Researcher: The target is ribosomal RNA small subunit methyltransferase E from Gammaproteobacteria.

Target sequence: MRTIRTYVDLPLSAGAELDLPAAAAEHLVRVLRLAVGNPVTLFNGDGHDYAATLLSVGRGATHVRITAMQVNAAESPFALTLAQGLARGDKMDLVVQKATELGVTRVVPLVTERSEVRLDAARAAKRHEHWRAIAVSACEQCGRARVPEILPATPLAAWLTALPDDGALRLALLPTATCSLRQLPAPAAGALVVIGPEGGLGAQDIAALVDAGFTGLNLGPRILRTETAGLAALAALQAMHGDF

Starting nanobody, numbered sequentially rather than by an antibody scheme: QVQLQESGGGLVQAGGSLRLSCAASGHTSSINAIGWFRQAPGKEREFVGAIMFFWGITSYADSVKDRFTISRDNAKNTVYLEMNNLKPEDTAVYYCAAAGWGTRHYTEPERYSYWGQGTQVTVSS

Computed backbone of the complex, before any changes:
């Protein structure tokens, strides 16, 4: 059976013993019903898996011993950024969860011209922490030992101004675009994919993307929902240039 | 690696029309945009208009908007600049230029990697 994987925000090293943070301890012991002697894999985002064994469970602490460290090989060598126009409801949760499974490097929630979701500063911070927790949980499930970067929700224009000149392919998915995946040049440094919200990218969004050196990309003749479009693009780019 | 050749320039009376061609050869798959620029004697090279190959978008300088049209013939690797209702101030050497993938700020001549030799357009009163 597969060993349980649990994220901890602590330094880890082989041979060390530690008390697990309360949330991780509760999940392992009370929800997953692990017992003394059971194995668990810990990770903290440094790219390593830490094999551990539960030594004690109790009222004040769940104690583990780390028995080995291994380099985790689940990271794609191809850097992928998904810049997702904010979607309604809990669709962003699905996007973050499944983009993490597909090996995304970074997720940028975007405020675009046609975004229906509006976030004040407090709600934005709360959503950011929520989405990061989803990415962490997805890493626990899919086997990644590095958590993809989840940025705070950012206006499209501000994000574009801050982009580094690093050789990444700059792509925006549009039904009316004429570039297919097979026409893409070889990327020097990964890819950025912009996906509009449910209403699509507006004229001002498109003008800003054109000026910032993005290329309009078409993923075939069917209209994809916003939560589908980004995931499909990630999968295709992993197949062309990544680890699929 | 890309070569560009303009043609179609000449002398025309005010109110007339010309069509310029920009034929591309060489490694043309690397081209993402073709821009048209012009330079009158003693002036800086200025943006006229551009076509973004994969967006299906054309853009024009305000001074030529509604009078000039850019189109593309993919089969011939040729971009056209149709100039209508020409004015004496349109007199210049017209250049086409090619930009690769990721080109930003497409109205700026320094963003274009390959240039044609230019074709003279002269509009008489």
């Amino acid at each position: 059976m597969r060993t349980i994987r649990t994220y901890v925000d602590l330094p880890l090293s082989a041979g060390a013993e530690l008390d697990l943070p309360a949330a991780a301890a509760e999940h392992l012991v009370r929800v997953l019903r692990l017992a003394v002697g059971n194995p668990v894999t810990l990770f903290n985002g440094d790219g390593h898996d830490y094999a551990a064994t539960l030594l004690s469970v109790g009222r004040g602490a769940t104690h583990v011993r780390i028995t080995a460290m291994q380099v985790n090989a689940a990271e794609s060598p191809f850097a992928l950024t998904l810049a997702q126009g904010l979607a309604r409801g809990d669709k962003m949760d699905l996007v973050v969860q499944k983009a993490t499974e597909l090996g995304v490097t970074r997720v940028v929630p975007l405020v675009t011209e046609r975004s229906e979701v509006r976030l004040d500063a407090a709600r934005a911070a709360k959503r950011h922490e929520h989405w990061r927790a989803i990415a962490v949980s997805a890493c626990e499930q899919c086997g990644r030992a590095r958590v993809p970067e989840i940025l705070p929700a950012t206006p499209l224009a501000a994000w574009l101004t801050a982009l580094p000149d690093d050789g990444a392919l700059r792509l925006a998915l549009l039904p009316t675009a004429t570039c297919s995946l097979r026409q893409l040049p070889a990327p020097a440094a990964g890819a950025l994919v912009v996906i509009g919200p449910e209403g699509g990218l507006g004229a001002q969004d498109i003008a800003a993307l054109v000026d910032a050196g993005f290329t309009g990309l078409n993923l075939g003749p069917r209209i994809l929902r916003t939560e589908t479009a980004g995931l499909a693009a990630l999968a295709a780019l992993q197949a062309m240039h990544g680890d699929f | 690696q890309v070569q560009l050749q303009e043609s179609g320039g000449g002398l025309v009376q005010a109110g007339g029309s010309l069509r310029l061609s920009c034929a591309a050869s060489g490694h043309t798959s690397s081209i993402n945009a073709i821009g048209w620029f012009r330079q009158a004697p003693g002036k800086e090279r200025e943006f006229v208009g551009a076509i973004m190959f994969f967006w299906g978008i054309t853009s024009y300088a305000d001074s030529v908007k509604d009078r000039f049209t850019i189109s593309r013939d993919n089969a011939k690797n040729t971009v056209y600049l149709e100039m209508n209702n020409l004015k004496p101030e349109d007199t210049a050497v017209y250049y086409c230029a090619a930009a690769g993938w990721g080109t930003r700020h497409y109205t700026e001549p320094e963003r274009y990697s390959y240039w044609g030799q230019g074709t003279q357009v002269t509009v008489s009163s």

Modeller: The structures and the changes in binding all come from a computational model, not from measurement.

Researcher: The first step is Phe54Leu in the binder's CDR2. Phe54 lies against the target's Cys179 and Thr215, and its backbone hydrogen-bonds to Thr178. What happens?

Modeller: It is predicted to be severely damaging, and the model cannot place the binder reliably. Leucine is still hydrophobic, so the broad, flat shape of the ring may be what matters here.

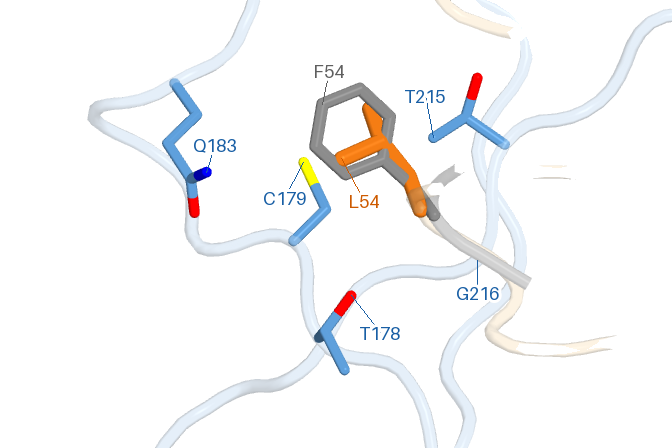
Phe54Leu beside target Thr178, Cys179 and Thr215, with the old side chain gray, the new one orange and target residues blue. Dashes in these pictures mark polar contacts in a single prediction; the description keeps to bonds found in a majority of the models.

Researcher: What about Phe54Met, replacing the same ring against target Cys179 and Thr215?

Modeller: Predicted binding again weakens sharply, with no dependable pose. Methionine's length and flexibility apparently do not make up for a rigid aromatic face. The starting design remains the baseline.

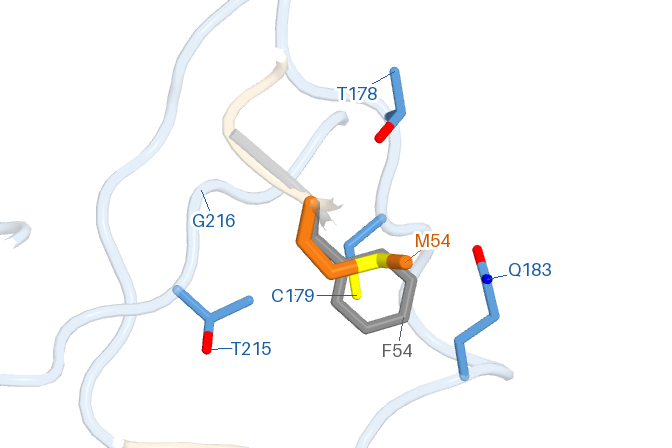
Phe54Met near target Thr178, Cys179 and Thr215.

Researcher: Next is Met52Tyr, also in CDR2. Met52 rests on Val210, in a target helix.

Modeller: This is predicted to be advantageous and becomes the baseline. Tyr52 has the same partner, so the contacts alone don't explain the gain. A ring may cover the valine better than a flexible chain does.

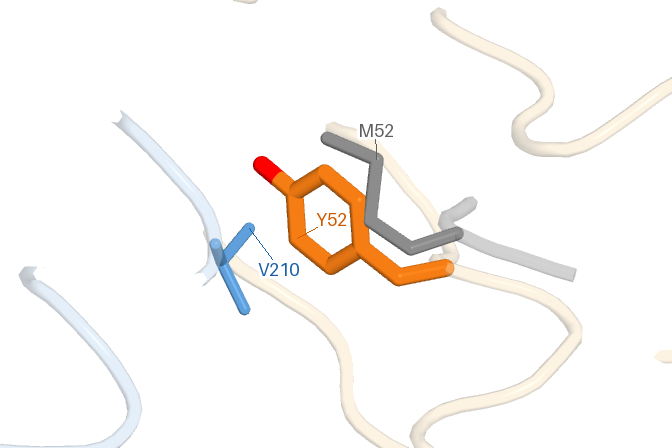
Met52Tyr next to target Val210.

Researcher: Now Phe54Thr with Tyr106Val. Phe54 sits on target Cys179 and Thr215, while Tyr106, in CDR3, leans on target Val210.

Modeller: The pair is predicted to weaken binding greatly, and no trustworthy complex emerges. Both substitutions swap a ring for a short branched side chain, probably giving up buried surface, but their effects can't be separated.

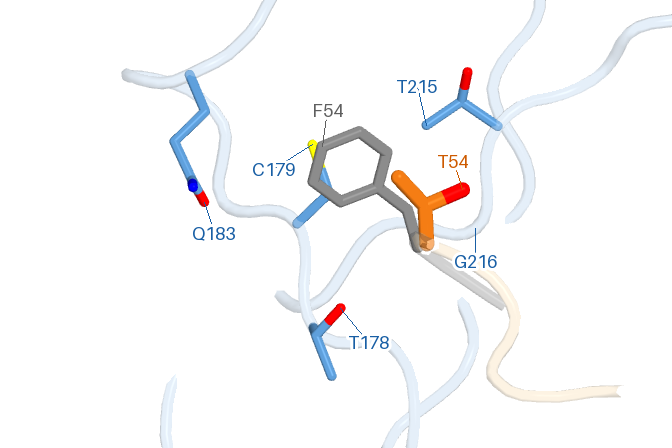
Phe54Thr near target Thr178, Cys179 and Thr215.

Researcher: How do Trp55Phe, Thr103Arg and His105Val fare together? Trp55 nestles among target residues including Leu174, Ile206, Leu209 and Val210, and hydrogen-bonds to the Phe214 backbone. Thr103 grazes target Val210 and Gly213, and His105 hydrogen-bonds to target Asp211.

Modeller: Heavy damage is predicted, and the binder's position becomes uncertain. Phenylalanine lacks the indole NH, valine has no polar side chain for Asp211, and arginine adds bulk and charge. Any of these might contribute.

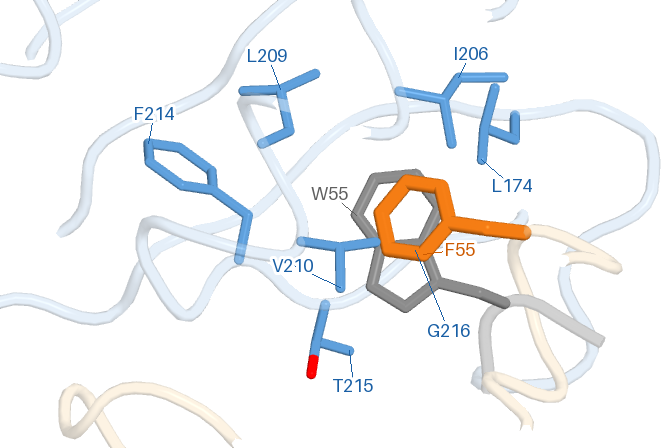
Trp55Phe among target Leu174, Ile206, Val210 and Phe214.

Researcher: And Tyr52Lys, where the tyrosine covers target Val210?

Modeller: That is predicted to be very damaging. Lys52 still reaches Val210, but the binder's His105 loses its hydrogen bonds to target Asp211. A charged, flexible side chain probably suits this hydrophobic spot poorly, and the disturbance seems to spread to CDR3.

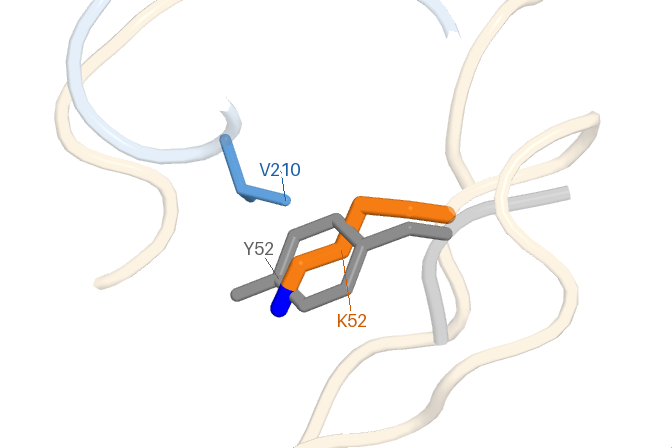
Tyr52Lys beside target Val210.

Researcher: Gly102Ala adds a methyl group in CDR3, where the glycine just brushes target Gly213.

Modeller: It is predicted to weaken binding, so Gly102 stays. Alanine makes the same faint contact, which leaves the loss unexplained. Perhaps the loop needs a backbone shape that glycine adopts more easily.

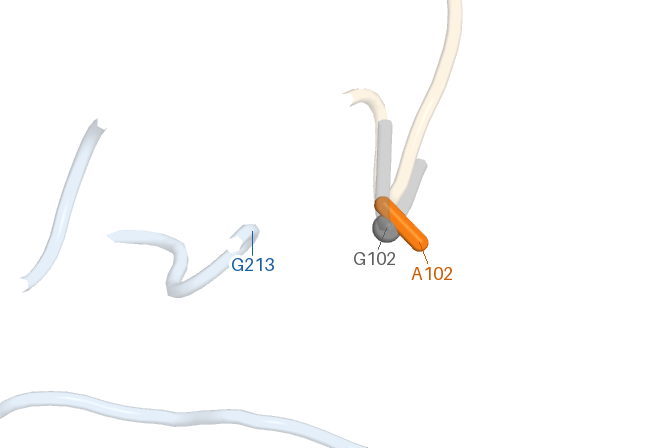
Gly102Ala near target Gly213.

Researcher: Consider Phe54Gln, Thr103Ala and Tyr106Gln. On the target, Phe54 meets Thr178, Cys179 and Thr215, Thr103 skims Val210 and Gly213, and Tyr106 rests on Val210.

Modeller: Together they are predicted to weaken binding markedly. Gln54 and Ala103 keep their predecessors' partners, while Gln106 only grazes Val210 and Asp211. Losing the rings is a plausible cause, though no substitution is isolated. Keeping the same neighbours evidently need not mean fitting them equally well.

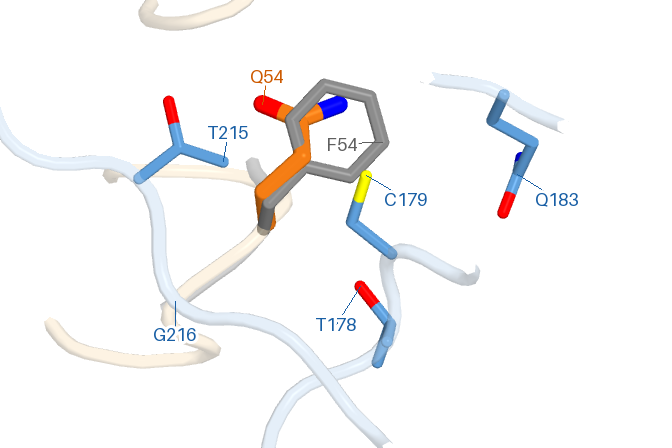
Phe54Gln against target Thr178, Cys179 and Thr215.

Researcher: What of Tyr52His with Thr103Gln? Tyr52 lies on target Val210, and Thr103 lightly touches that valine and Gly213.

Modeller: The combination is predicted to be damaging. Both positions keep their contacts, and the binder's Tyr106 even gains one with target Asp211. Histidine's smaller, more polar ring may cover the valine less well, but Gln103 could also be responsible.

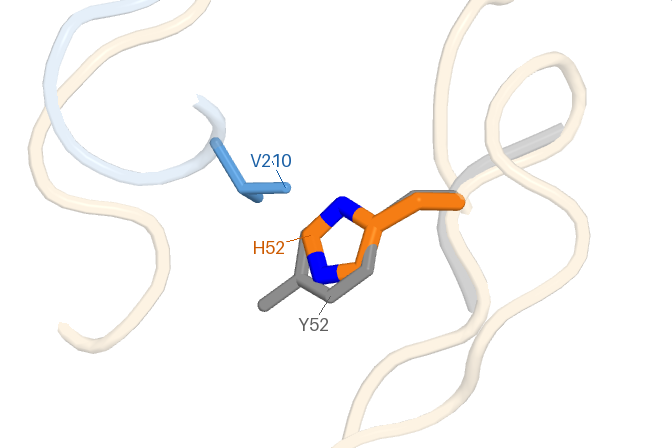
Tyr52His next to target Val210.

Researcher: Then Tyr52Trp and Trp101Arg. Tyr52 contacts target Val210, and Trp101 in CDR3 spreads across target Cys179, Leu184, Pro185 and Thr215.

Modeller: The model predicts a steep weakening of binding and settles on no reliable arrangement. Tryptophan may be too large at 52, or arginine may be ill suited to the mostly nonpolar patch under 101. The Tyr52 design is still the baseline.

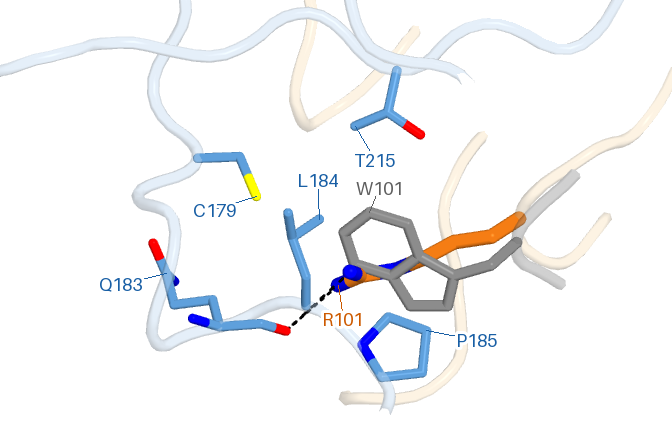
Trp101Arg near target Cys179, Leu184, Pro185 and Thr215.

Researcher: Take Tyr52Phe and Trp101Asn, starting from those same contacts: target Val210 for the tyrosine, and the patch around target Pro185 and Thr215 for the tryptophan.

Modeller: This pair is predicted to strengthen binding, and both substitutions enter the baseline. Phe52 stays on Val210. Asn101 instead lies against the target strand at Leu169 and Arg170, hydrogen-bonding to the Arg170 backbone and to Thr215. Elsewhere, the binder's Asn32 gains a hydrogen bond to Thr215, Gly102 to the target's Gly213 backbone, and Arg104 to its Leu160 backbone. A small amide may let CDR3 settle closer, although Phe52 may share the credit.

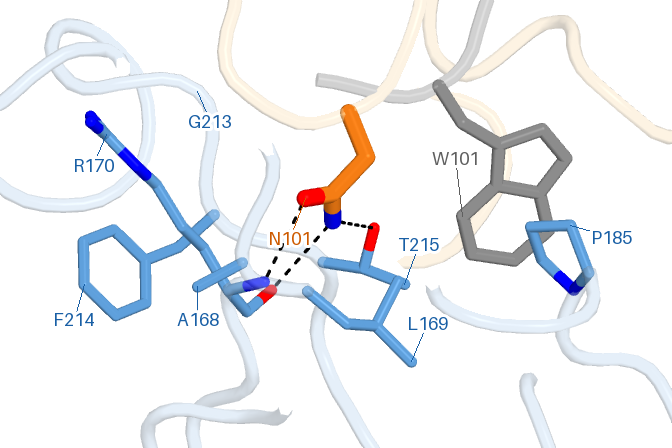
Trp101Asn with target Leu169, Arg170 and Thr215.

Researcher: Now Phe54Tyr, Trp55Phe and Ile57Leu, all in CDR2. Phe54 rests on target Cys179 and Thr215, Trp55 fills the hydrophobic pocket and bonds to the target's Phe214 backbone, and Ile57 grazes target Val210.

Modeller: The trio is predicted to be advantageous and is carried forward. Tyr54 keeps the backbone bond to Thr178 and also reaches target Gly216, while Leu57 brushes target Ile206 as well as Val210. Phe55 remains in the pocket but gives up Leu209 and the hydrogen bond. The binder's Asn32 now bonds to that Phe214 backbone and lies against Thr215, which may compensate, though Arg104 loses a bond to the target's Leu163 backbone. I can't single out one substitution, but Trp55Phe, part of a damaging set earlier, is evidently acceptable in this company.

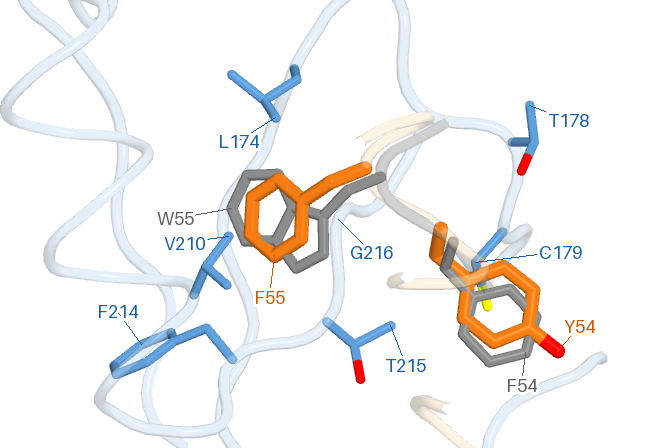
Trp55Phe and Phe54Tyr among target Leu174, Thr178, Cys179, Val210, Phe214 and Thr215.

Researcher: How about Asn101Arg with Arg104Ala? Asn101 hydrogen-bonds to target Arg170 and Thr215. Arg104 bonds to the target's Leu160 backbone and contacts Ala212, but sits near the like charge of Arg170.

Modeller: Predicted binding weakens drastically, and no credible pose is found. Arg101 would bring a long, positive side chain toward Arg170, and Ala104 could not reach Leu160. Either could outweigh any relief from removing the charge at 104.

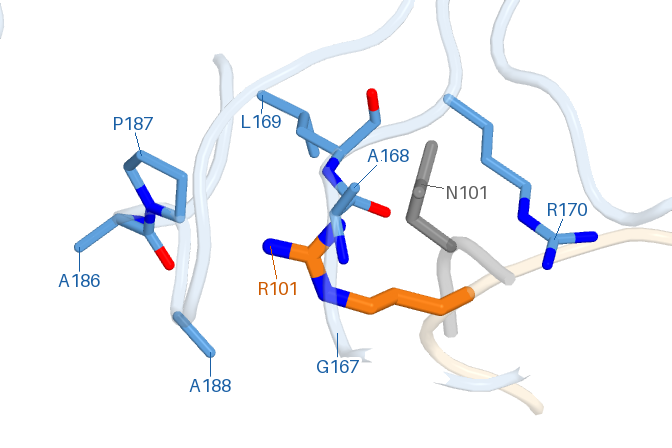
Asn101Arg laid onto the earlier design's pose, near target Leu169 and Arg170.

Researcher: And Arg104Tyr alone, replacing that same link to target Leu160 and Ala212?

Modeller: It too is predicted to be highly damaging, with the placement unresolved. Arginine's reach and hydrogen bonding seem to be worth more than any repulsion from Arg170 costs.

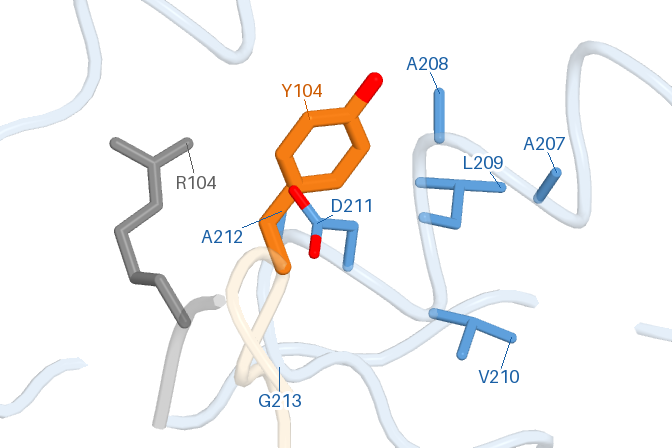
Arg104Tyr laid onto the earlier design's pose, near target Asp211, Ala212 and Gly213.

Researcher: Next come Phe53Trp, Leu57Phe and Thr103Asp. All the old residues touch the target only lightly: Phe53 at Thr178, Leu57 at Ile206 and Val210, and Thr103 from Asp211 to Gly213.

Modeller: The set is predicted to weaken binding substantially. Yet Phe57 presses more fully on Ile206 and Val210, Trp53 still skims Thr178, and the binder's Asn32 gains a bond to the Gly213 backbone. Those contacts don't account for the loss. Asp103 beside Asp211 may cause repulsion, or the larger rings may strain CDR2.

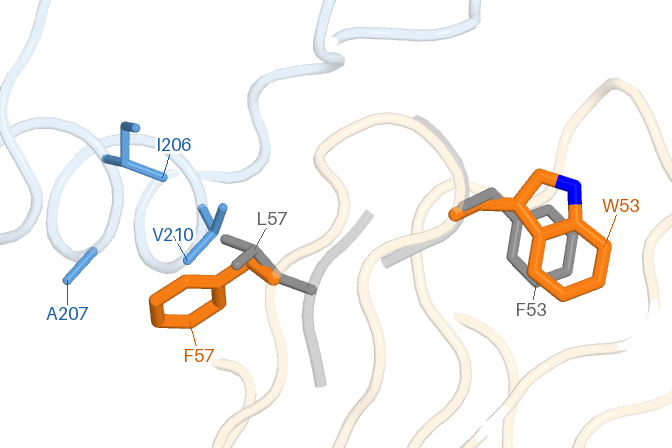
Leu57Phe and Phe53Trp, shown with target Ile206, Ala207 and Val210.

Researcher: What about Phe55Trp, Leu57Ile and Asn101Phe? Phe55 occupies the pocket, Leu57 skims target Ile206 and Val210, and Asn101 bonds to target Arg170 and Thr215.

Modeller: These are predicted to be damaging, so the baseline holds. Trp55 recovers Leu209 and the Phe214 bond, Ile57 keeps the light contacts, and the binder's Arg104 forms a salt bridge with target Asp165. However, Phe101 lies on target Leu184, Pro185 and Thr215 without the asparagine's hydrogen bonds, and the binder's Asn32 loses its hold on Phe214 and Thr215. That polar network may matter more than the gains.

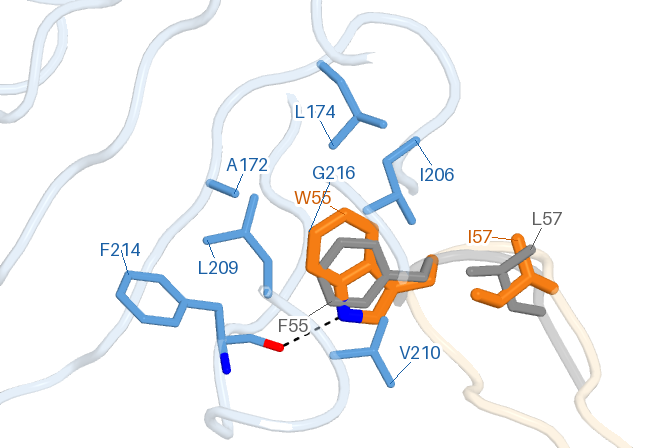
Phe55Trp and Leu57Ile near target Leu174, Ile206, Leu209, Val210 and Phe214.

Researcher: And Tyr106Glu? The tyrosine lies against target Val210 and Asp211.

Modeller: A large weakening of binding is predicted, with no convincing pose. Glutamate would remove the ring from the valine and put a negative charge beside the aspartate, and both are likely unfavorable.

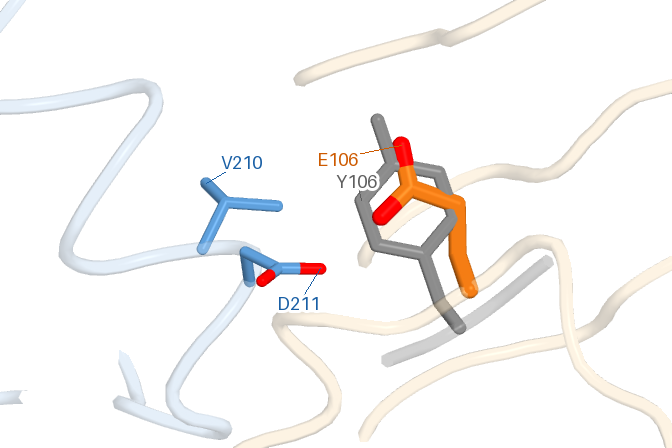
Tyr106Glu laid onto the earlier design's pose, beside target Val210 and Asp211.

Researcher: Which design comes out best overall?

Modeller: The baseline from step twelve, carrying Met52Phe, Phe54Tyr, Trp55Phe, Ile57Leu and Trp101Asn. It is predicted to bind far more strongly than the start, with a confidently modelled interface.

Final sequence: QVQLQESGGGLVQAGGSLRLSCAASGHTSSINAIGWFRQAPGKEREFVGAIFFYFGLTSYADSVKDRFTISRDNAKNTVYLEMNNLKPEDTAVYYCAAAGNGTRHYTEPERYSYWGQGTQVTVSS

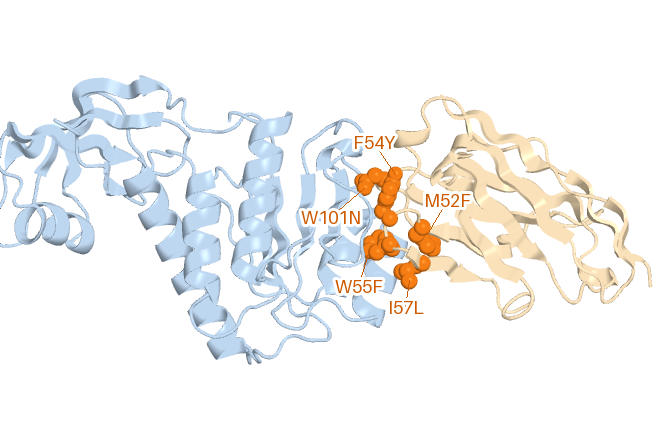
The whole final complex, with the target pale blue, the binder pale orange and the side chains that differ from the start as orange spheres.

Researcher: So what does this target want from a binder?

Modeller: The predictions favor aromatic rings on its hydrophobic surface: phenylalanine or tyrosine at binder position 52 and tyrosine at 106 against target Val210, tyrosine or phenylalanine at 54 over Cys179 and Thr215, and phenylalanine or tryptophan at 55 in the pocket lined by Leu174, Ile206 and Phe214.

Around that core they favor well-placed hydrogen bonds from binder to target: Asn32 to Phe214 and Thr215, Asn101 to Arg170 and Thr215, Gly102 to Gly213, Arg104 to Leu160, and His105 to Asp211. They disfavor non-aromatic side chains at 54, lysine at 52, glutamate at 106, and replacing Gly102 or Arg104. Arginine at 101 and extra bulk at 53 and 57 also look unpromising, though that evidence, like the support for Asn101, Tyr54 and Phe55, comes only from combined substitutions.